User: The target is a VOC domain-containing protein from Chloroflexota: MPVLGISYVAVWSKNLAANRHVFANVLELPISYEDENIVVFETDGAQLVLQRATGADEHLDGTIQFGFHVTELEEVTRALIEAGQTIELDREELGMKQRVTVLRLSSGQSVEFIGE

The starting binder is a nanobody: QVQLQESGGGLVQAGGSLRLSCAASGNISSNYVMGWYRQAPGKEREFVAGIRRDTTTYADSVKGRFTISRDNAKNTVYLQMNSLKPEDTAVYYCAAADLIIRKTYWGQGTQVTVSS

The two are predicted to dock like this:
């Protein structure tokens, strides 16, 4: 059952502009996408994401979310279900033959698994 | 934020080869899934091939005949099409998908016609 690696790490922040300054201007990481709620930086191997923590998501400020690239999403998802894990999204289509399963850990964090 | 331009289509005899190119303008990361779809007259658009970093995926109908590759320095994806058959006749569309923000960009398409 292959889990290939972390494809992204997301940092939730109430102060997106201040965090953007650190990575974009001080560290000079290239931005691949940006809007008012999200900034995506390119790194070698994985994307670094800054996500705005406002409204219903304000409690996420300072927390980390991440996702995995997997080659066999069907097998990973079935293994999680058989292990009694909580699945927030079950093999939802993303296009380009890619799908996502979202696991909720007992500690409350969500983890994404993205693949075919 | 991303624009895609296909080239390399044309008329070729069965058994022949073509190489399609898709040049991207804008910020394309190695974590985007880039690839090709095709649409024959009267048929739905179908997946042909995709590449994410070094992982490639092919539709069964083209495995062993088509090869997708990526040149990150040129922001370009290639589809090498060998042993072409009349049933490969279609408009070929380049696509690039950012799976984090759930956004897909499409090219305008290039015609491939394989004569018997």
């Amino acid at each position: 059952m292959p889990v290939l690696g972390i494809s992204y790490v997301a940092v939730w922040s109430k102060n997106l502009a201040a965090n953007r300054h650190v990575f974009a201007n001080v560290l000079e990481l290239p931005i691949s996408y940006e809007d008012e709620n999200i900034v995506v930086f390119e790194t070698d191997g994985a994307q670094l994401v800054l996500q705005r923590a406002t409204g219903a998501d304000e409690h996420l400020d300072g927390t980390i979310q991440f996702g995995f690239h997997v080659t066999e999403l069907e097998e990973v998802t079935r293994a999680l279900i058989e292990a009694g894990q909580t699945i927030e999204l079950d093999r939802e289509e993303l296009g380009m033959k890619q799908r996502v399963t979202v696991l909720r850990l007992s500690s409350g964090q969500s983890v994404e698994f993205i693949g075919e | 934020q991303v624009q895609l331009q296909e080239s390399g289509g044309g008329l070729v005899q069965a058994g022949g080869s073509l190489r399609l190119s898709c040049a991207a303008s804008g910020n394309i990361s190695s974590n985007y899934v880039m690839g090709w779809y095709r649409q024959a007259p009267g048929k739905e658009r179908e997946f042909v091939a995709g590449i994410r970093r070094d992982t490639t995926t092919y539709a069964d109908s083209v495995k062993g005949r088509f090869t997708i590759s990526r040149d990150n320095a040129k922001n370009t994806v290639y589809l090498q099409m060998n042993s072409l058959k009349p049933e490969d006749t279609a408009v070929y569309y380049c696509a690039a998908a950012d799976l984090i923000i759930r956004k897909t960009y499409w090219g305008q398409g290039t015609q491939v016609t394989v004569s018997s």

Where does it sit?

Model: It lies across target strands bearing Tyr8, Tyr33, Gln47, His69, Leu94 and Glu112, and against the loop holding Met96 and Lys97. Numbering is sequential along each chain, with no antibody scheme. All structures and binding outcomes here are computed predictions, not measurements.

User: The first candidate is R52L/T57S/I100V. Binder Arg52 and Thr57 hydrogen-bond to target His69 and Glu116 respectively, and binder Ile100 rests on target Tyr8 and Gln47. How does it fare?

Model: It ranks worse, with no reliable binding pose. Losing polar contacts may matter, but the substitutions can't be separated. The starting design remains the template, the best so far, on which each candidate is built.

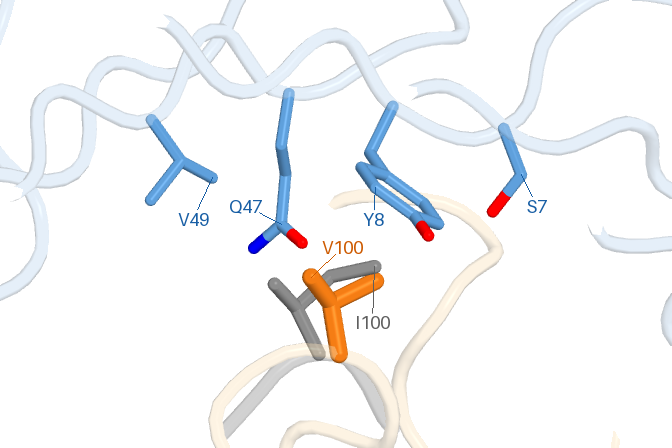
I100V near target Ser7, Tyr8, Gln47 and Val49, with the old side chain gray, the new one orange and target residues blue. Only one of the repeated predictions is pictured each time, with dashes for its possible hydrogen bonds; a bond that most other predictions lack is treated as absent in the text.

User: What about G35W? Binder Gly35, in CDR1, just grazes target Met96.

Model: The modelled interface deteriorates sharply, and no dependable pose emerges. Glycine's lack of a side chain probably leaves room for Met96, which tryptophan would crowd.

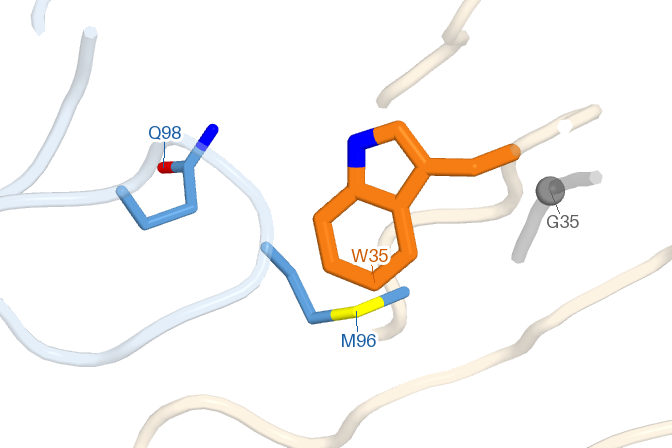
G35W beside target Met96 and Gln98.

User: And N27Y/N31L/A97W? Binder Asn27 hydrogen-bonds to the backbone of target Ile31, binder Asn31 lies against target Gln47, and binder Ala97 brushes target Met96.

Model: This ranks lower, and its placement is uncertain. Lost polar groups or added bulk could each be responsible.

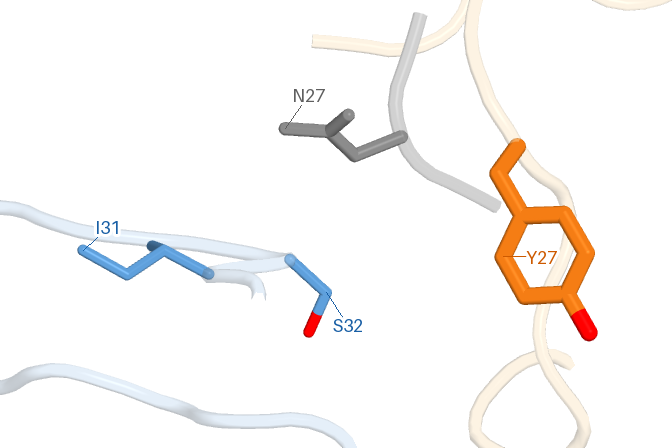
N27Y laid onto the template's pose, near target Ile31 and Ser32.

User: Take S29F/I100V. Binder Ser29 hydrogen-bonds to target Glu42 and Gln47, while binder Ile100 contacts target Tyr8 and Gln47.

Model: It ranks far worse, without a credible pose. Phenylalanine cannot replace serine's hydrogen bonds, a plausible cause, though it isn't tested alone.

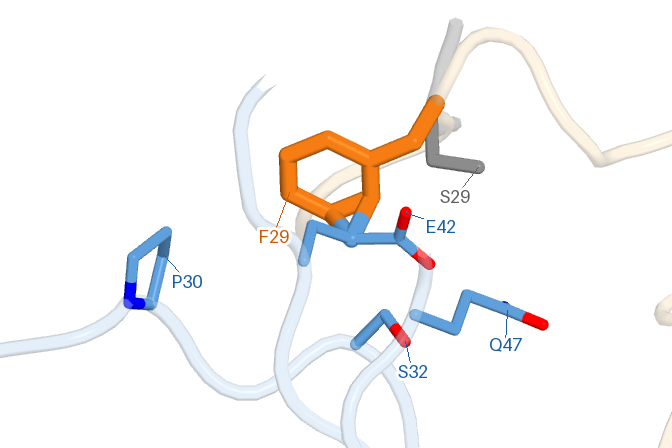
S29F among target Pro30, Ser32, Glu42 and Gln47.

User: What does I100M do by itself, at that same CDR3 contact with target Tyr8 and Gln47?

Model: The candidate ranks much lower and cannot be placed with confidence. Methionine is also hydrophobic, but longer and more flexible, so this spot may prefer a compact, branched side chain.

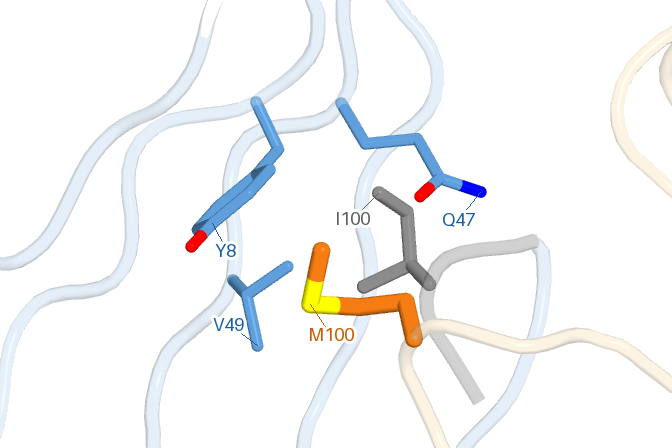
I100M near target Tyr8, Gln47 and Val49.

User: How about G35F/R52H/T57K? Binder Gly35 skims target Met96, and the binder's CDR2 residues Arg52 and Thr57 hydrogen-bond to target His69 and Glu116.

Model: The modelled interface deteriorates greatly, leaving no trustworthy pose. Lysine could in principle pair with Glu116, but a ring at binder position 35 may again crowd Met96. The blame can't be divided.

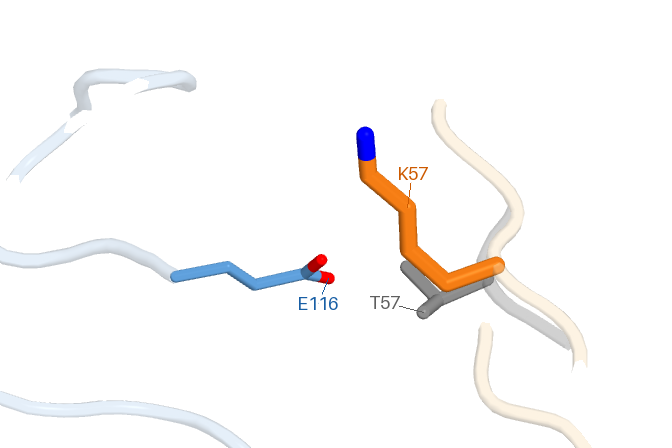
T57K laid onto the template's pose, beside target Glu116.

User: Consider G35A/R53F/Y105D. Binder Arg53 hydrogen-bonds to the backbone of target Gly45, while binder Gly35 and Tyr105 lightly touch target Met96 and Tyr33.

Model: It ranks far lower, with no settled pose. Phenylalanine gives up arginine's hydrogen bond, so this doesn't show whether even alanine is too large at position 35.

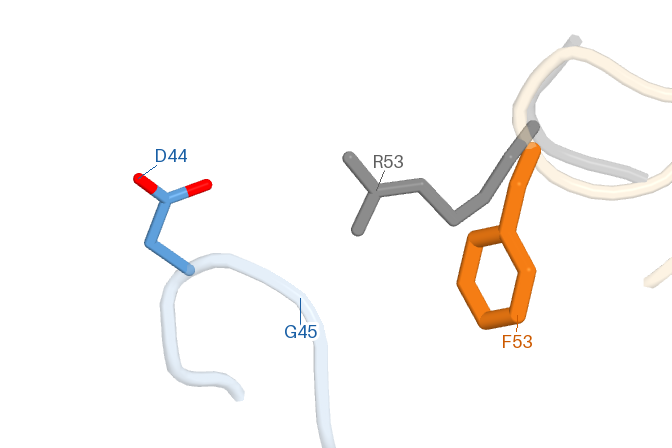
R53F laid onto the template's pose, near target Asp44 and Gly45.

User: And N27V/M34F/D98I? Binder Asn27 contacts target Ile31 and Ser32, binder Met34 grazes target Met96, and binder Asp98 has no consistent partner.

Model: That ranks much worse, and the pose is unresolved. Valine cannot make asparagine's side-chain hydrogen bond, and the other substitutions might disturb the nanobody's own shape.

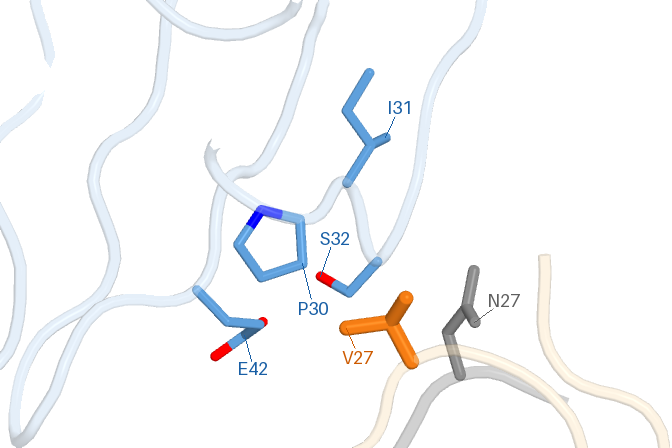
N27V near target Pro30, Ile31, Ser32 and Glu42.

User: What of R52L/T56P/I100V? Binder Arg52 hydrogen-bonds to target His69, binder Thr56 has no regular contact, and binder Ile100 meets target Tyr8 and Gln47.

Model: The modelled interface improves, making this the template. Binder Leu52 lies against target His69, Pro56 brushes target Glu116, and binder Val100 keeps the Tyr8 contact. Binder Asn27 gains packing on target Pro30 and Ile31, although the Ser29 hydrogen bond to target Gln47 and the Arg102 salt bridge to target Glu112 disappear.

The first candidate differs only in having T57S instead of T56P, so R52L and I100V are not harmful in every setting. Proline may help by stiffening CDR2.

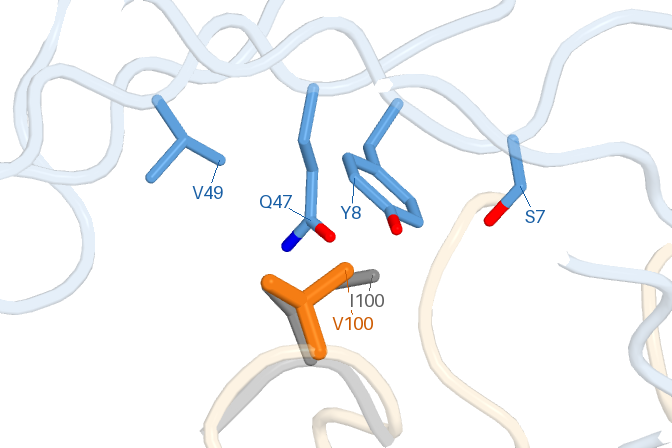
I100V near target Ser7, Tyr8, Gln47 and Val49.

User: On that template, how does T57S/A97L do? Binder Thr57 hydrogen-bonds to target Glu116, and binder Ala97 hardly reaches target Met96.

Model: It ranks higher, and both substitutions carry forward. Binder Ser57 keeps the hydrogen bond and touches target Lys97, while binder Leu97 settles against target Leu94, Gly95 and Met96. Hydrogen bonds also form from binder Ser29 to target Gln47, from binder Asn31 to the target Ser7 backbone, and from the binder Tyr58 backbone to target Lys97. Leucine plausibly covers hydrophobic surface that alanine leaves open, though neither substitution is isolated.

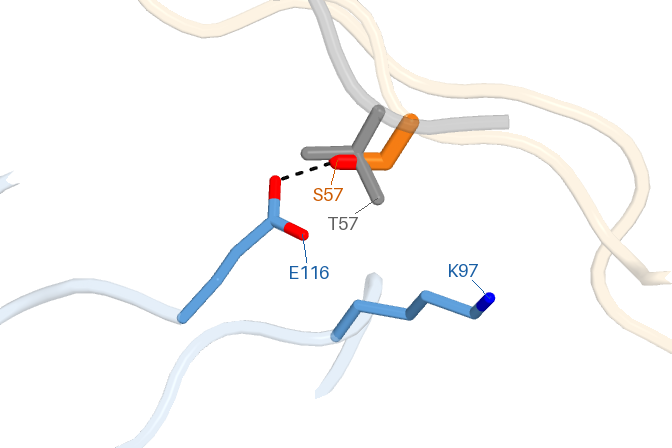
T57S beside target Lys97 and Glu116.

User: What about T55D? Binder Thr55 makes only glancing contact with target Glu116.

Model: The ranking is about the same, so the template stays. Binder Asp55 grazes target Thr71, and binder Ser57 loses its packing on target Lys97. Position 55 seems peripheral enough to tolerate a charge.

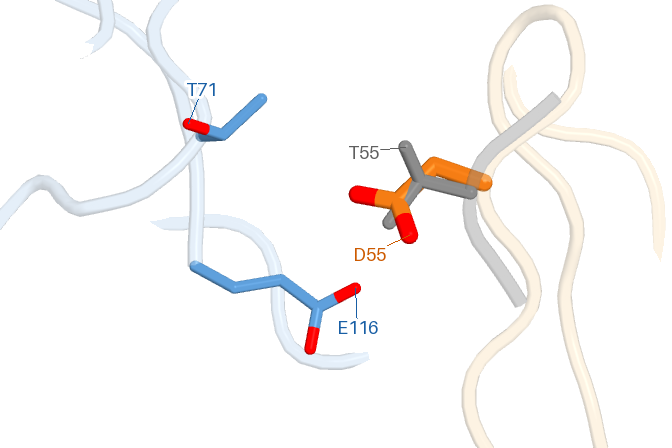
T55D near target Thr71 and Glu116.

User: And N31L alone? Binder Asn31 now hydrogen-bonds to target Gln47 and the backbone of target Ser7.

Model: It ranks far worse, with no convincing pose. Leucine is similar in size but has no amide, so the hydrogen bonds are probably what counts. That may also bear on the earlier candidate containing N31L.

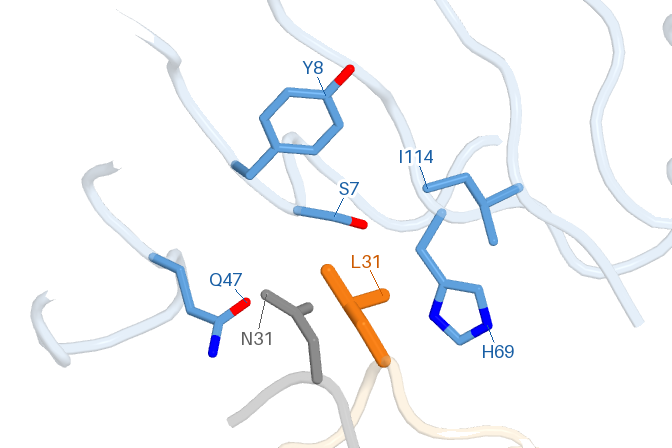
N31L among target Ser7, Tyr8, Gln47, His69 and Ile114.

User: How does N27S/L97W/V100I compare? Binder Asn27 hydrogen-bonds to the target Ile31 backbone, binder Leu97 covers target Leu94, Gly95 and Met96, and binder Val100 touches target Tyr8.

Model: The modelled interface deteriorates markedly. Binder Ser27 keeps only packing on target Ser32. Binder Trp97 trades target Gly95 for Gln98, and binder Ile100 adds target Val49. Meanwhile, binder Tyr58 loses its hydrogen bond to target Lys97, and binder Leu99 leaves target Leu94. Tryptophan may be too bulky for this loop, though the lost Asn27 bond could also contribute.

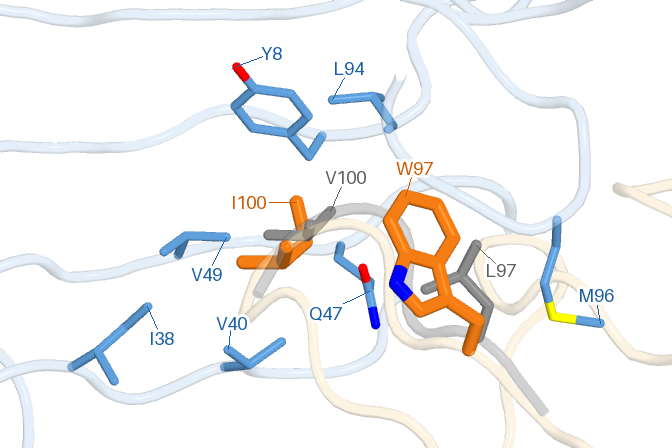
L97W and V100I with target Tyr8, Val49, Leu94 and Met96 among the surrounding residues.

User: What happens with S29N/T55D? Binder Ser29 hydrogen-bonds to target Gln47, and binder Thr55 skims target Glu116.

Model: The ranking holds roughly level, and neither substitution is kept. Binder Asn29 hydrogen-bonds to both target Glu42 and Gln47, while Asp55 behaves as before. Since T55D alone changes little, asparagine appears to be an acceptable polar replacement, with no evident gain from its added bond.

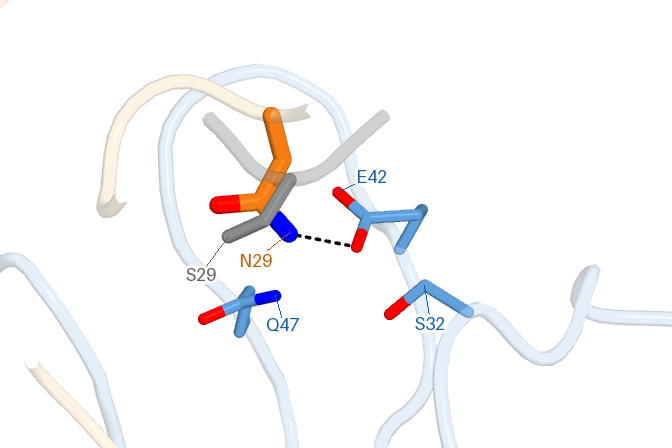
S29N near target Ser32, Glu42 and Gln47.

User: And Y32I? Binder Tyr32, in CDR1, has no lasting contact with the target.

Model: This ranks better and becomes the template. Binder Ile32 makes no lasting contact either, and binder Ser57 loses its packing on target Lys97. The contacts don't explain the gain, which might come from the shape of CDR1.

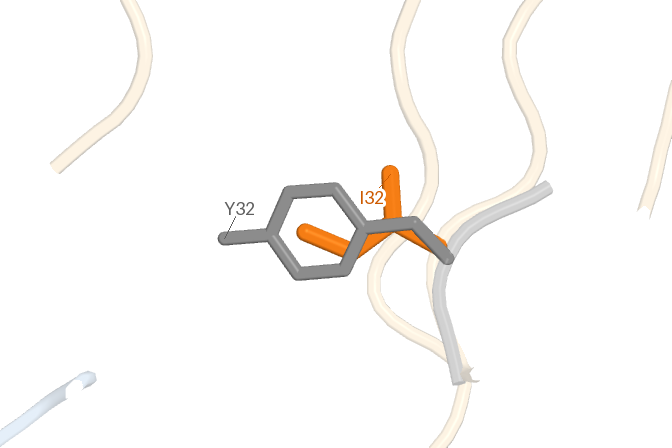
Y32I, with no target residue close enough to be drawn.

User: What about G35L/A96F/R102K? Binder Gly35 and Ala96 graze target Met96, while binder Arg102 rests on target Leu94 and again forms a salt bridge with target Glu112.

Model: It ranks much lower, and the nanobody shifts. Binder Leu35 presses against target Met96, Phe96 finds no stable partner, and Lys102 bridges to target Asp90 and Glu112. Binder Asn31 loses its bond to the target Ser7 backbone, bonding to that side chain instead, and binder Val33 leaves target Gln98. Added bulk near Met96 may displace the binder, but no substitution can be singled out.

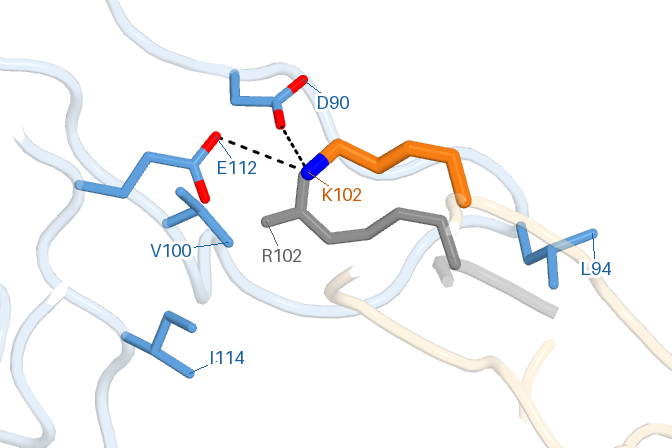
R102K among target Asp90, Leu94, Val100, Glu112 and Ile114.

User: Which design is best overall?

Model: The template carrying Y32I/R52L/T56P/T57S/A97L/I100V ranks far better than the start and has a confidently predicted interface. Its sequence is: QVQLQESGGGLVQAGGSLRLSCAASGNISSNIVMGWYRQAPGKEREFVAGILRDTPSYADSVKGRFTISRDNAKNTVYLQMNSLKPEDTAVYYCAALDLVIRKTYWGQGTQVTVSS

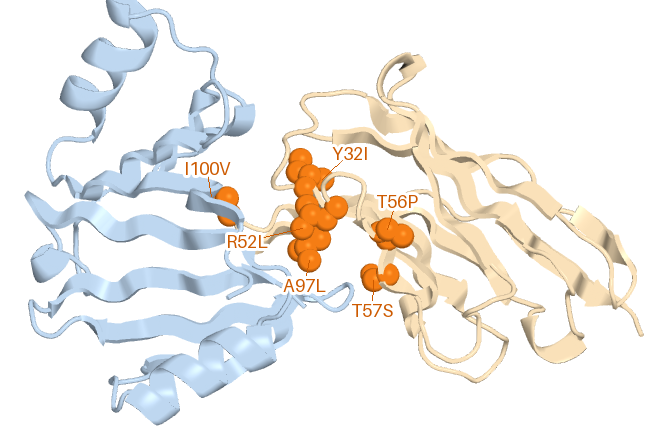
The final complex, with the target pale blue, the binder pale orange and side chains that differ from the start as orange spheres.

User: What does this target want from a binder?

Model: The predictions favor a close, largely hydrophobic fit around target Leu94 through Gln98, supplied by binder Val33, Tyr37, Phe47, Leu97 and Leu99, with Tyr37 also hydrogen-bonding to the Met96 backbone. They favor a compact, branched residue at binder position 100 against target Tyr8, and accommodate leucine at 52 against target His69, alongside proline at 56. Isoleucine at binder position 32 ranks above tyrosine for unclear reasons.

Polar contacts complete the modelled interface. Binder Asn31 pairs with target Ser7 and Gln47, serine or asparagine at 29 with target Gln47, binder Ser57 with target Glu116, and binder Arg102 with target Glu112.

The clearest things to avoid are tryptophan at binder position 35, leucine at 31 and methionine at 100, each unfavorable alone. Other replacements of binder Gly35, any tested replacement of Asn27, phenylalanine at 29 and tryptophan at 97 appear only in lower-ranking combinations, so the predictions argue against them less firmly.